The target was a DUF2505 domain-containing protein.

Target sequence: MTLDVHQNFPGSVDQVRAMLTDPDYARNRAEQTGSISCEVTVTAGTGGATEVTIKRVLPANLPSFASSLVGPNLEVNEQQTWAPAAGGACTAQFEVTFSGPLGASGVITLSGAGDQTTAHTTATIKSTVPFVGGKLEKMAQEQLIKYLAKDEELGRDWLSR

Starting binder: EPLLLALLRLAASGASSREVYETAAEVIEEIEEREEEEEDEDDEDEEEFEEMISSVMEILLRYARNQ

Folding the sequences together gives this model.
């Protein structure tokens, strides 16, 4: 399953990169998209890169006894590697893993002029679960589209402060 | 919902993962067929079907994690 999404932000590429690598922004986004807890780590990578790690626990949509039958709430682990700011377009590679055989990986490209930036996200979503893997991938795609739309809303608010 | 409960019980029963995944596929198809058969569609009915599918997917992901 593939994903291709564009987001528009009021700010320069450098401003949008700074926002997306800000641990306070990442924490706010996790909370506003419904995570019951999160852990964000931002560190320097090799060659001036920036590494962002986001670990989230999702709320349950099951009866409480389900945890004894199928285990605890789902966790989402995200790793992003942002290229150094290079005056203009900027890219990041990312991987997202769920508890279970479902994940996504792809590239975010920031581009634009002046005070306007477009973020272009392309990703591959894969599950190896037999019989229903395609349904899992489609649902993950729909959820990721909603997540990126909310991210755009939150980012626009952040940049207007 | 009886379909969700049946899937949960099967997942906990020691059944093979193949049987669990095949049953989940059948449950999803049954839910989708119910949605198609209802001619009186409104926003609340659509949300209920989406929530049922989301719950099946959550069961599957939690189950698959332990396999």
């Amino acid at each position: 399953m593939t994903l291709d999404v564009h987001q528009n932000f009021p700010g320069s590429v450098d401003q949008v990169r700074a926002m997306l690598t800000d641990p306070d922004y990442a924490r706010n986004r996790a909370e506003q998209t419904g995570s019951i807890s999160c852990e964000v780590t931002v560190t320097a990578g090799t060659g001036g890169a920036t590494e962002v790690t986001i670990k989230r626990v999702l709320p349950a949509n099951l009866p409480s006894f389900a945890s004894s039958l199928v285990g605890p709430n789902l966790e989402v682990n995200e790793q992003q590697t942002w290229a150094p700011a290079a005056g203009g377009a900027c890219t990041a590679q990312f991987e997202v893993t769920f508890s279970g055989p479902l994940g996504a990986s792809g590239v975010i490209t920031l581009s634009g002029a002046g005070d306007q930036t477009t973020a272009h996200t392309t990703a591959t979503i894969k599950s190896t679960v037999p019989f229903v893997g395609g349904k899992l991938e489609k649902m993950a795609q729909e959820q990721l589209i909603k997540y990126l739309a909310k991210d755009e809303e939150l980012g626009r608010d952040w940049l207007s402060r | 919902e009886p379909l969700l409960l049946a899937l949960l019980r099967l997942a906990a029963s020691g059944a093979s993962s193949r049987e669990v995944y095949e049953t989940a596929a059948e449950v999803i198809e049954e839910i989708e067929e119910r949605e198609e058969e209802e001619e009186d569609e409104d926003d609340e009915d659509e949300e209920e079907f989406e929530e049922m599918i989301s719950s099946v997917m959550e069961i599957l992901l939690r189950y698959a994690r332990n396999q």

The structures here were computed rather than measured, so take every effect on binding as a prediction.

## Step 1: Positions 22 and 55

We began with two binder substitutions, Glu22 to Asn and Ser55 to Asn. Glu22, on helix 2, had rested against target Phe131, while Ser55, on helix 3, had hydrogen-bonded to target Asn61, including its backbone. Versus the parent sequence, the variant was predicted to be a far weaker binder. It had no reliable placement on the target, leaving the cause unclear, and was dropped.

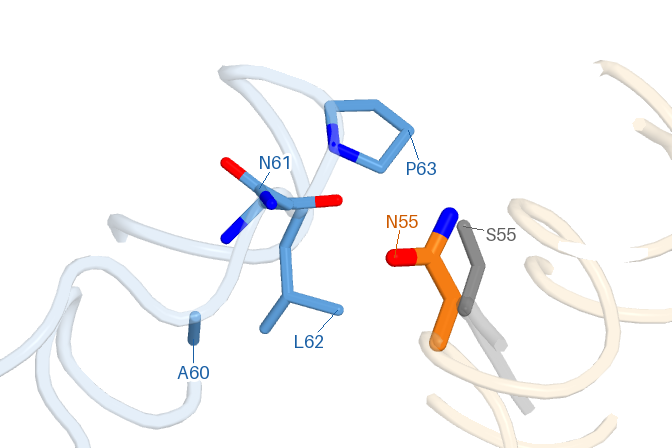
Binder Ser55 to Asn near target Asn61, with the old side chain gray, the new one orange and target residues blue. Throughout, dashed lines are the polar contacts of just the one model drawn; the description keeps to bonds found in a majority of the models.

## Step 2: Positions 22, 28, 58 and 65

Next came Glu22 to Leu, Ile28 to Met, Glu58 to Lys and Arg65 to Glu. The old residues had touched, respectively, the target's Phe131, Lys135, Ala60 through Leu62 plus Leu74, and the Pro72 and Asn73 backbone. With these substitutions, the binder was expected to grip far worse. No dependable complex emerged. The charge reversals may have contributed, but none was isolated, and the parent sequence stayed.

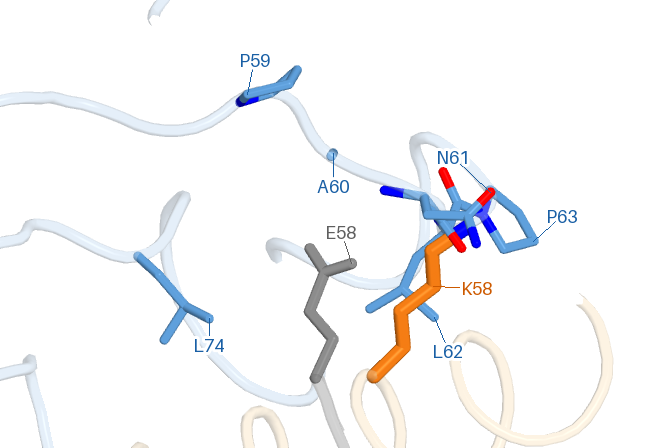
Binder Glu58 to Lys, laid onto the parent's pose, near target Ala60, Asn61, Leu62 and Leu74.

## Step 3: Two arginines

Here the binder took Arg18 to Lys and Arg65 to Lys. Arg18 had lain against target Phe131, and Arg65 had hydrogen-bonded to the target backbone at Pro72 and Asn73. With the parent sequence as the baseline, the pair sharply lowered predicted affinity and was discarded. The binding geometry was uncertain. Since charge was preserved, arginine's reach or flat guanidinium group perhaps mattered at one or both sites.

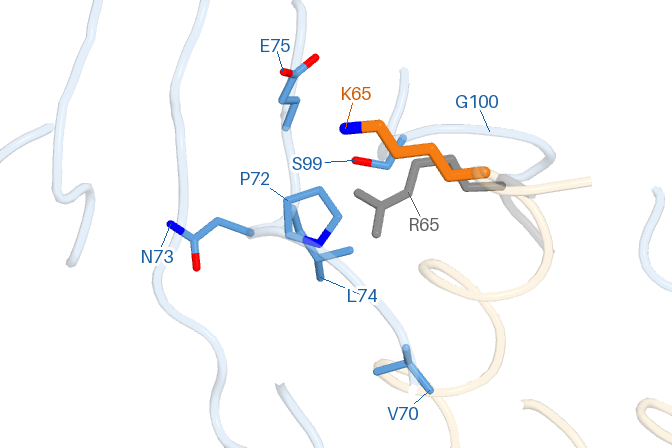
Binder Arg65 to Lys beside target Pro72, Asn73 and Ser99.

## Step 4: Positions 32, 58, 61 and 62

This step combined Glu32 to Asp, Glu58 to Asp, Leu61 to Glu and Arg62 to Tyr. Binder Glu32 had formed a salt bridge with target Lys135. The others had all touched target Leu74, with Leu61 also reaching target Leu102 and Leu136. Introduced together, they gave a severely compromised computed affinity and were rejected. No convincing complex formed. Putting a carboxylate among leucines was a plausible cost, though only one of several.

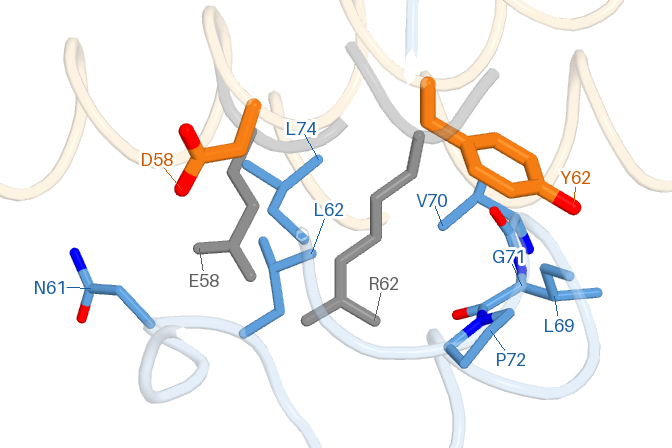
Binder Arg62 to Tyr and Glu58 to Asp, laid onto the parent's pose, near target Asn61, Val70 and Leu74.

## Step 5: Positions 58 and 62

Now consider Glu58 to Lys and Arg62 to Leu, a turn apart on binder helix 3. Both old residues had touched target Leu62 and Leu74. They had also hydrogen-bonded to the target backbone, Glu58 at Asn61 and Arg62 at Gly71 and Pro72. Versus the parent sequence, this variant was modeled as the stronger binder, and it became the new parent.

Lys58 bonded to the backbone of target Ala60, and binder Leu62 nestled against target Val70 and Leu74. Binder Ile59 gained target Ala66, while binder Leu61 and Arg65 lost target Leu74 and Pro72, respectively. Leucine plausibly suited that nonpolar patch, but either substitution could have supplied the gain.

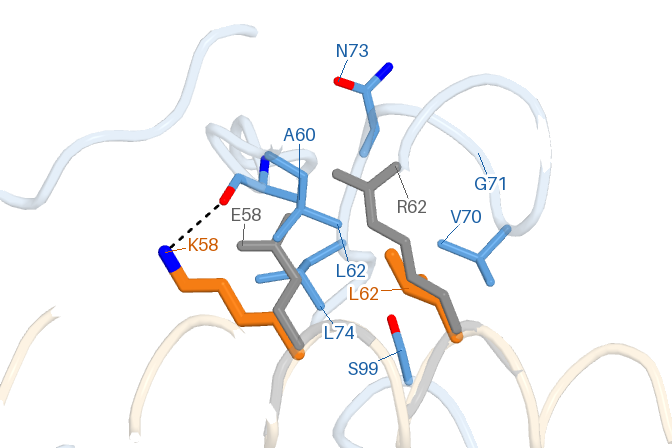
Binder Arg62 to Leu and Glu58 to Lys with target Ala60, Leu62, Val70 and Leu74.

## Step 6: Position 11

On binder helix 1, Ala11 to Phe enlarged a residue that had only grazed target Leu69. With this substitution, the binder was predicted to grip worse, so alanine stayed. The ring reached target Leu69 and Val70, but binder Ala12 lost Leu69. The added bulk may have displaced its neighbor's packing.

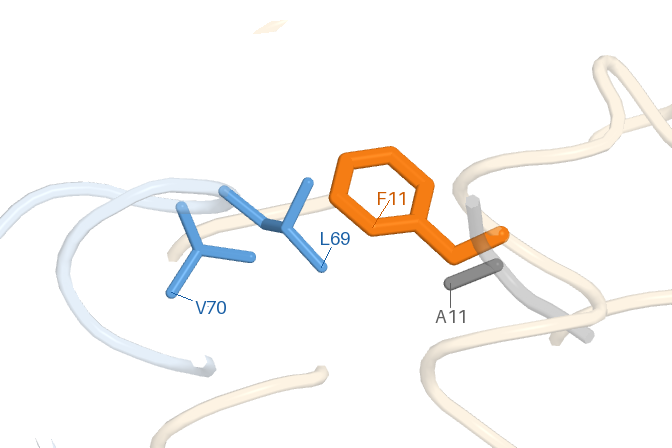
Binder Ala11 to Phe beside target Leu69 and Val70.

## Step 7: Position 58

Lys58 to Gln replaced the binder residue that had bonded to target Ala60 and leaned on target Ala60, Leu62 and Leu74. Against the parent baseline, it lowered predicted affinity. Glutamine bonded to the backbone of target Asn61 instead and kept only the Leu74 packing, while binder Ile59 lost target Ala66. Lysine, which was retained, probably covered this surface better with its longer chain.

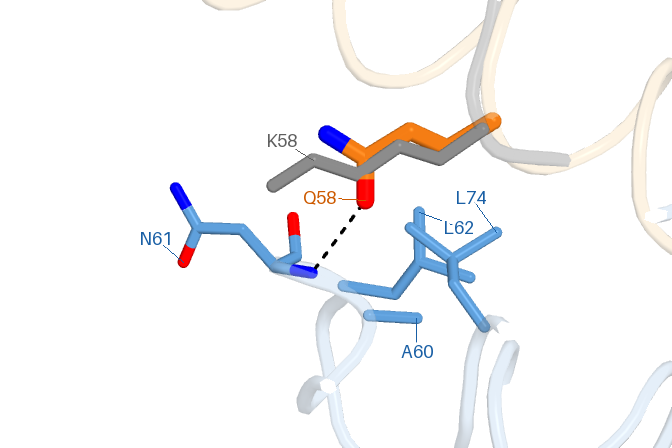
Binder Lys58 to Gln among target Ala60, Asn61, Leu62 and Leu74.

## Step 8: Positions 12 and 62

The binder then took Ala12 to Ile and Leu62 to Gln. The alanine had touched target Leu69, and the leucine target Val70 and Leu74. Introduced into the binder, the pair badly compromised the expected affinity and was set aside. There was no trustworthy pose to inspect. A polar amide facing nonpolar residues was a reasonable suspect, though this step could not separate the two.

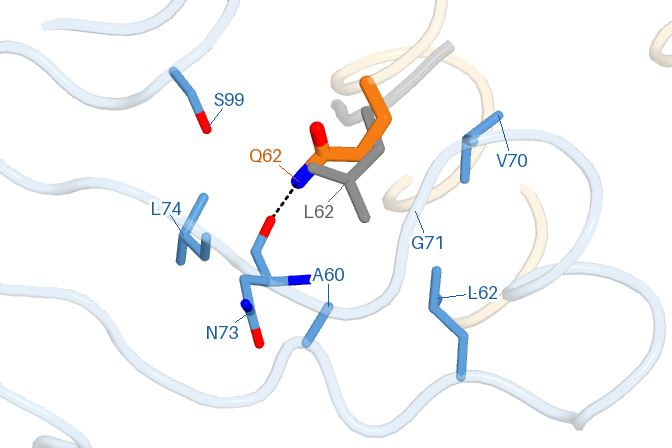
Binder Leu62 to Gln near target Val70 and Leu74.

## Step 9: Positions 25 and 29

On binder helix 2 came Ala25 to Asp and Glu29 to Asp. Ala25 had just brushed target Phe131 and Val132, and Glu29 had made no lasting contact. Versus the parent sequence, the variant was predicted to bind more strongly, and both were carried forward.

Asp25 settled against Phe131 and Val132, and both aspartates formed salt bridges with target Lys135, replacing the one from binder Glu32. Gathering negative charge around that lysine likely helped, although the individual shares were unknown.

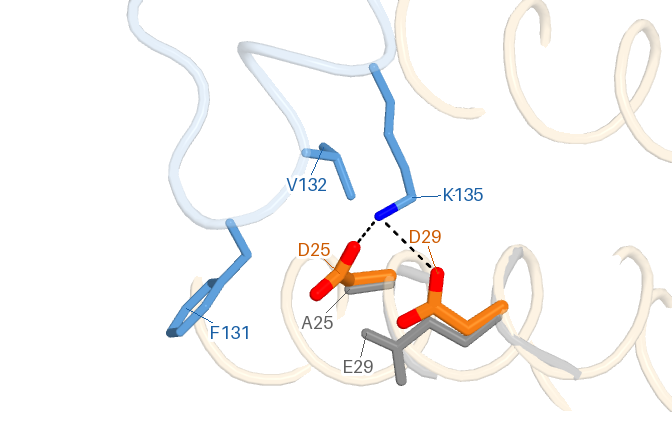
Binder Ala25 to Asp and Glu29 to Asp with target Phe131, Val132 and Lys135.

## Step 10: Two leucines

Leu61 to Ala and Leu62 to Phe altered neighbors on binder helix 3. The first had contacted target Ser99, Leu102 and Leu136, the second target Val70 and Leu74. With this pair, the modeled grip was far worse, and both leucines stayed. The binder could not be placed with confidence. Alanine may have left a cavity, phenylalanine may have crowded its site, or both.

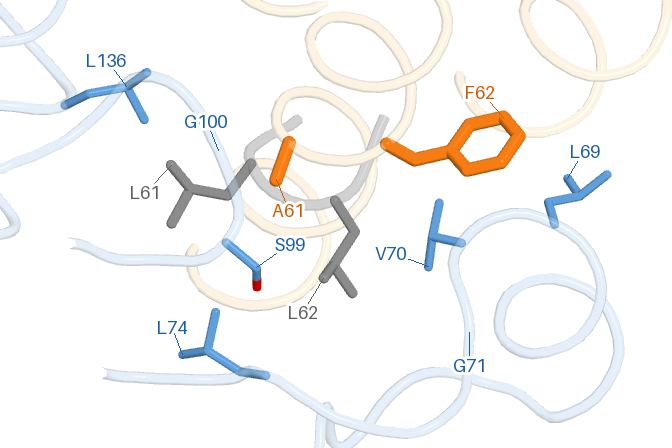
Binder Leu62 to Phe and Leu61 to Ala near target Val70, Leu74, Ser99 and Leu136.

## Step 11: Position 57

Met57 to Leu changed a binder helix 3 residue that had lain against target Lys135, Leu136 and Met139. It kept predicted affinity at about the parent baseline and was not adopted. Leucine held the same partners, suggesting that either side chain could fill the site. Binder Leu4 also picked up target Phe65, without evident benefit.

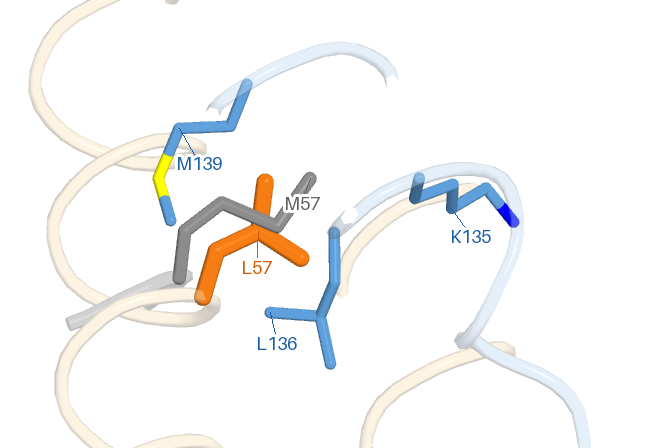
Binder Met57 to Leu against target Lys135, Leu136 and Met139.

## Step 12: Position 11 revisited

Ala11 to Phe returned, now in the binder carrying Asp25 and Asp29. The alanine had still only skimmed target Leu69. Introduced here, the substitution compromised computed affinity and was dropped. The ring touched only target Val70, and binder Ala12 again lost Leu69, supporting the idea that bulk here disturbed nearby packing.

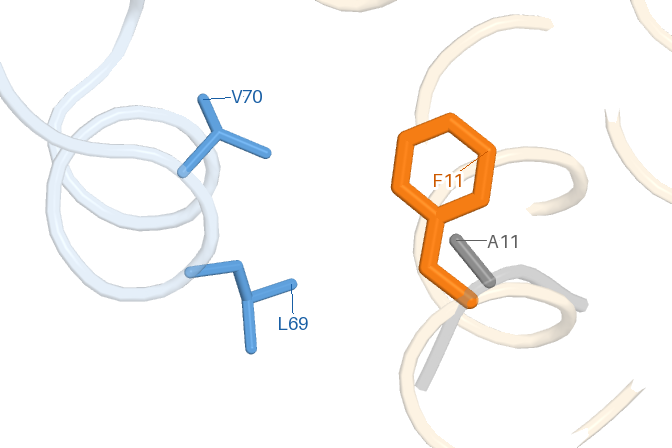
Binder Ala11 to Phe with target Leu69 and Val70.

## Step 13: Position 62

Binder Leu62 to Glu came alone, at the residue that had covered target Val70 and Leu74. Versus the parent sequence, this was predicted to be a much weaker binder, so leucine remained. No credible pose was found. Burying a short, charged side chain there was probably costly. The original arginine was charged too, but had offered a longer nonpolar stem and bonds to the target backbone.

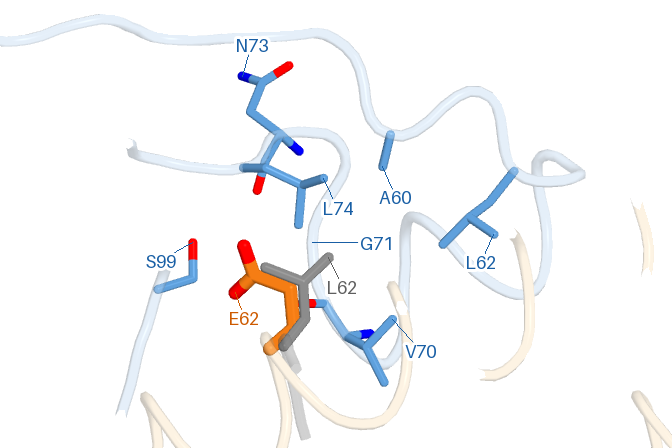
Binder Leu62 to Glu near target Val70, Gly71 and Leu74.

## Step 14: Positions 8, 12, 22 and 60

This step spanned all three binder helices: Leu8 to Met, Ala12 to Ile, Glu22 to Arg and Leu60 to Ile. Their target partners had been, respectively, Phe65 with Ala66, Leu69, Phe131 and Val132. With these substitutions, the binder was expected to grip better, and all four entered the parent sequence.

Met8 added target Leu69, Ile12 and Arg22 kept their partners, and Ile60 only grazed target Val129 and Val132. Binder Leu4 gained target Phe65, and target Ser99 passed from binder Leu61 to Arg65. Fuller packing along helix 1 may explain the gain, though nothing was isolated. Ile12's presence also pointed toward Gln62 as the trouble in step 8.

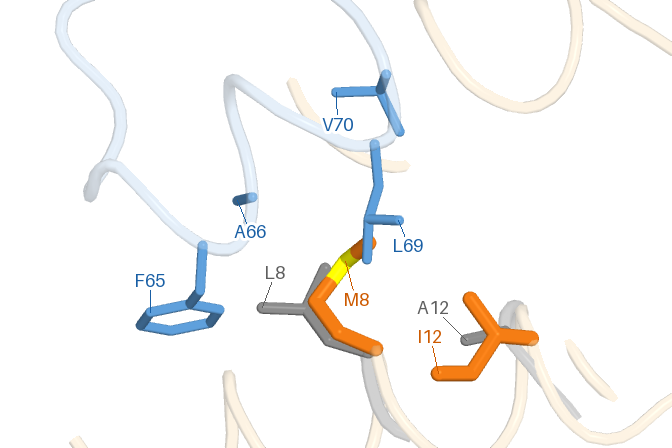
Binder Leu8 to Met and Ala12 to Ile against target Phe65, Ala66, Leu69 and Val70.

## Step 15: Position 57 revisited

Met57 to Leu was tried on this new parent, where the binder's methionine had still touched target Lys135, Leu136 and Met139. With that parent as the baseline, it raised predicted affinity and was kept. The contacts were unchanged and did not explain why. Given step 11, the effect apparently depended on the surrounding sequence.

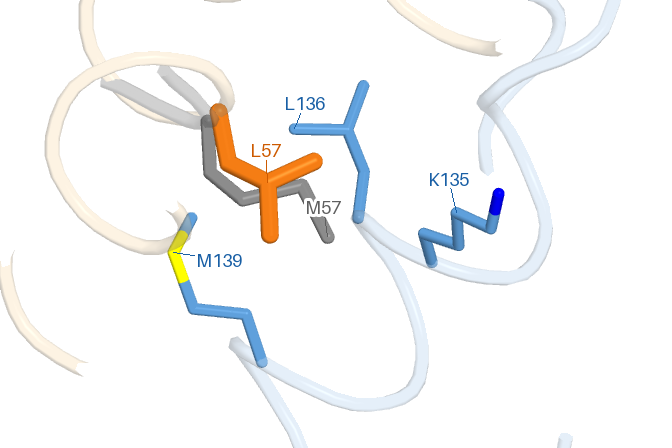
Binder Met57 to Leu beside target Lys135, Leu136 and Met139.

## Step 16: Position 28

Ile28 to Val shortened a binder helix 2 residue that had rested on target Lys135. Introduced into the binder, it left computed affinity roughly conserved, and the parent stayed. Valine still reached Lys135, so the extra carbon seemed dispensable. Binder Arg65 lost target Ser99 at no apparent cost.

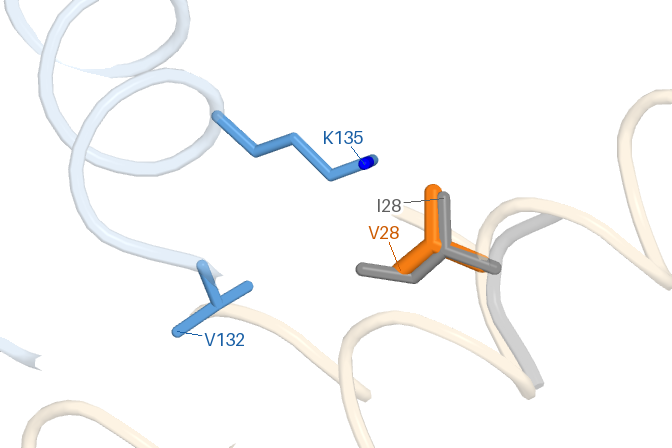
Binder Ile28 to Val near target Val132 and Lys135.

## Step 17: Position 18

Arg18 to Met removed a charge from binder helix 2, where arginine had leaned on target Phe131. Versus the parent sequence, the variant was predicted to be about as good a binder, and it was not adopted. Methionine touched target Pro130 as well as Phe131, suggesting that packing could serve here without a positive charge.

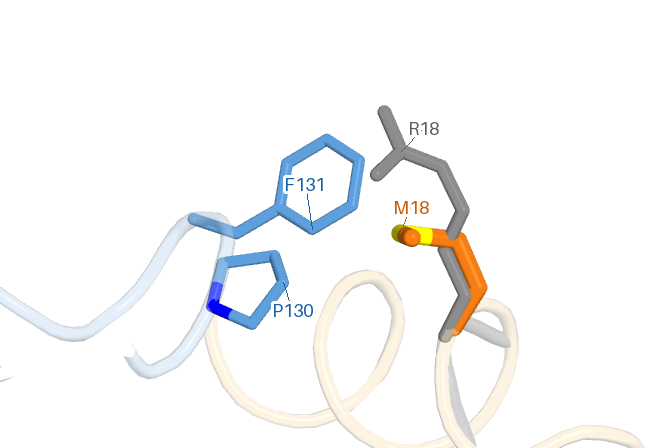
Binder Arg18 to Met beside target Pro130 and Phe131.

## What the predictions favored

The best design came from step 15 and was predicted to bind far better than the start, with a confidently modeled interface. It carried Met8, Ile12, Arg22, Asp25, Asp29, Leu57, Lys58, Ile60 and Leu62.

Final binder: EPLLLALMRLAISGASSREVYRTADEVIDEIEEREEEEEDEDDEDEEEFEEMISSVLKIILLYARNQ

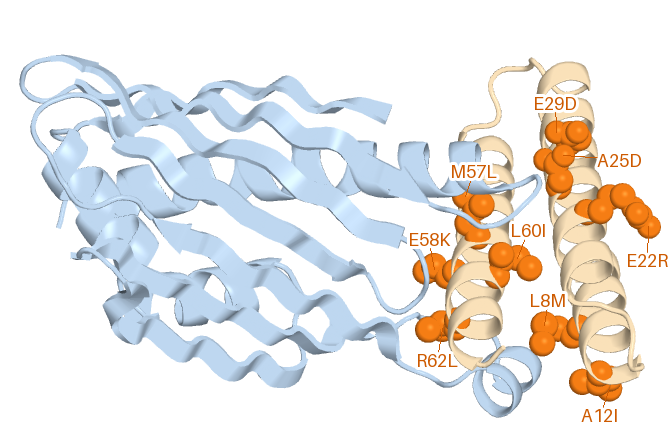
The final complex, with the target pale blue, the binder pale orange and side chains that differ from the start as orange spheres.

So what did this target want? On binder helix 3, the predictions favored leucines at 57, 61 and 62, facing the target patches around Leu136, Leu102, and Val70 with Leu74, respectively. At binder position 58, they preferred lysine, which reached the target's Ala60 backbone, over glutamine.

On helix 1, they favored nonpolar side chains at 4, 5, 8 and 12, covering target Phe65 and Leu69, with a small residue at 11. On helix 2, Tyr21 and long side chains at 18 and 22 lined the target's Val129 to Phe131 loop, while aspartates at 25 and 29 paired with target Lys135. Methionine at 18 and valine at 28 were tolerated.

The clearest things to avoid in the binder were glutamate at 62 and phenylalanine at 11. With less certainty, because those substitutions came in groups, the predictions also argued against shrinking or charging position 61, and against glutamine or an aromatic ring at 62.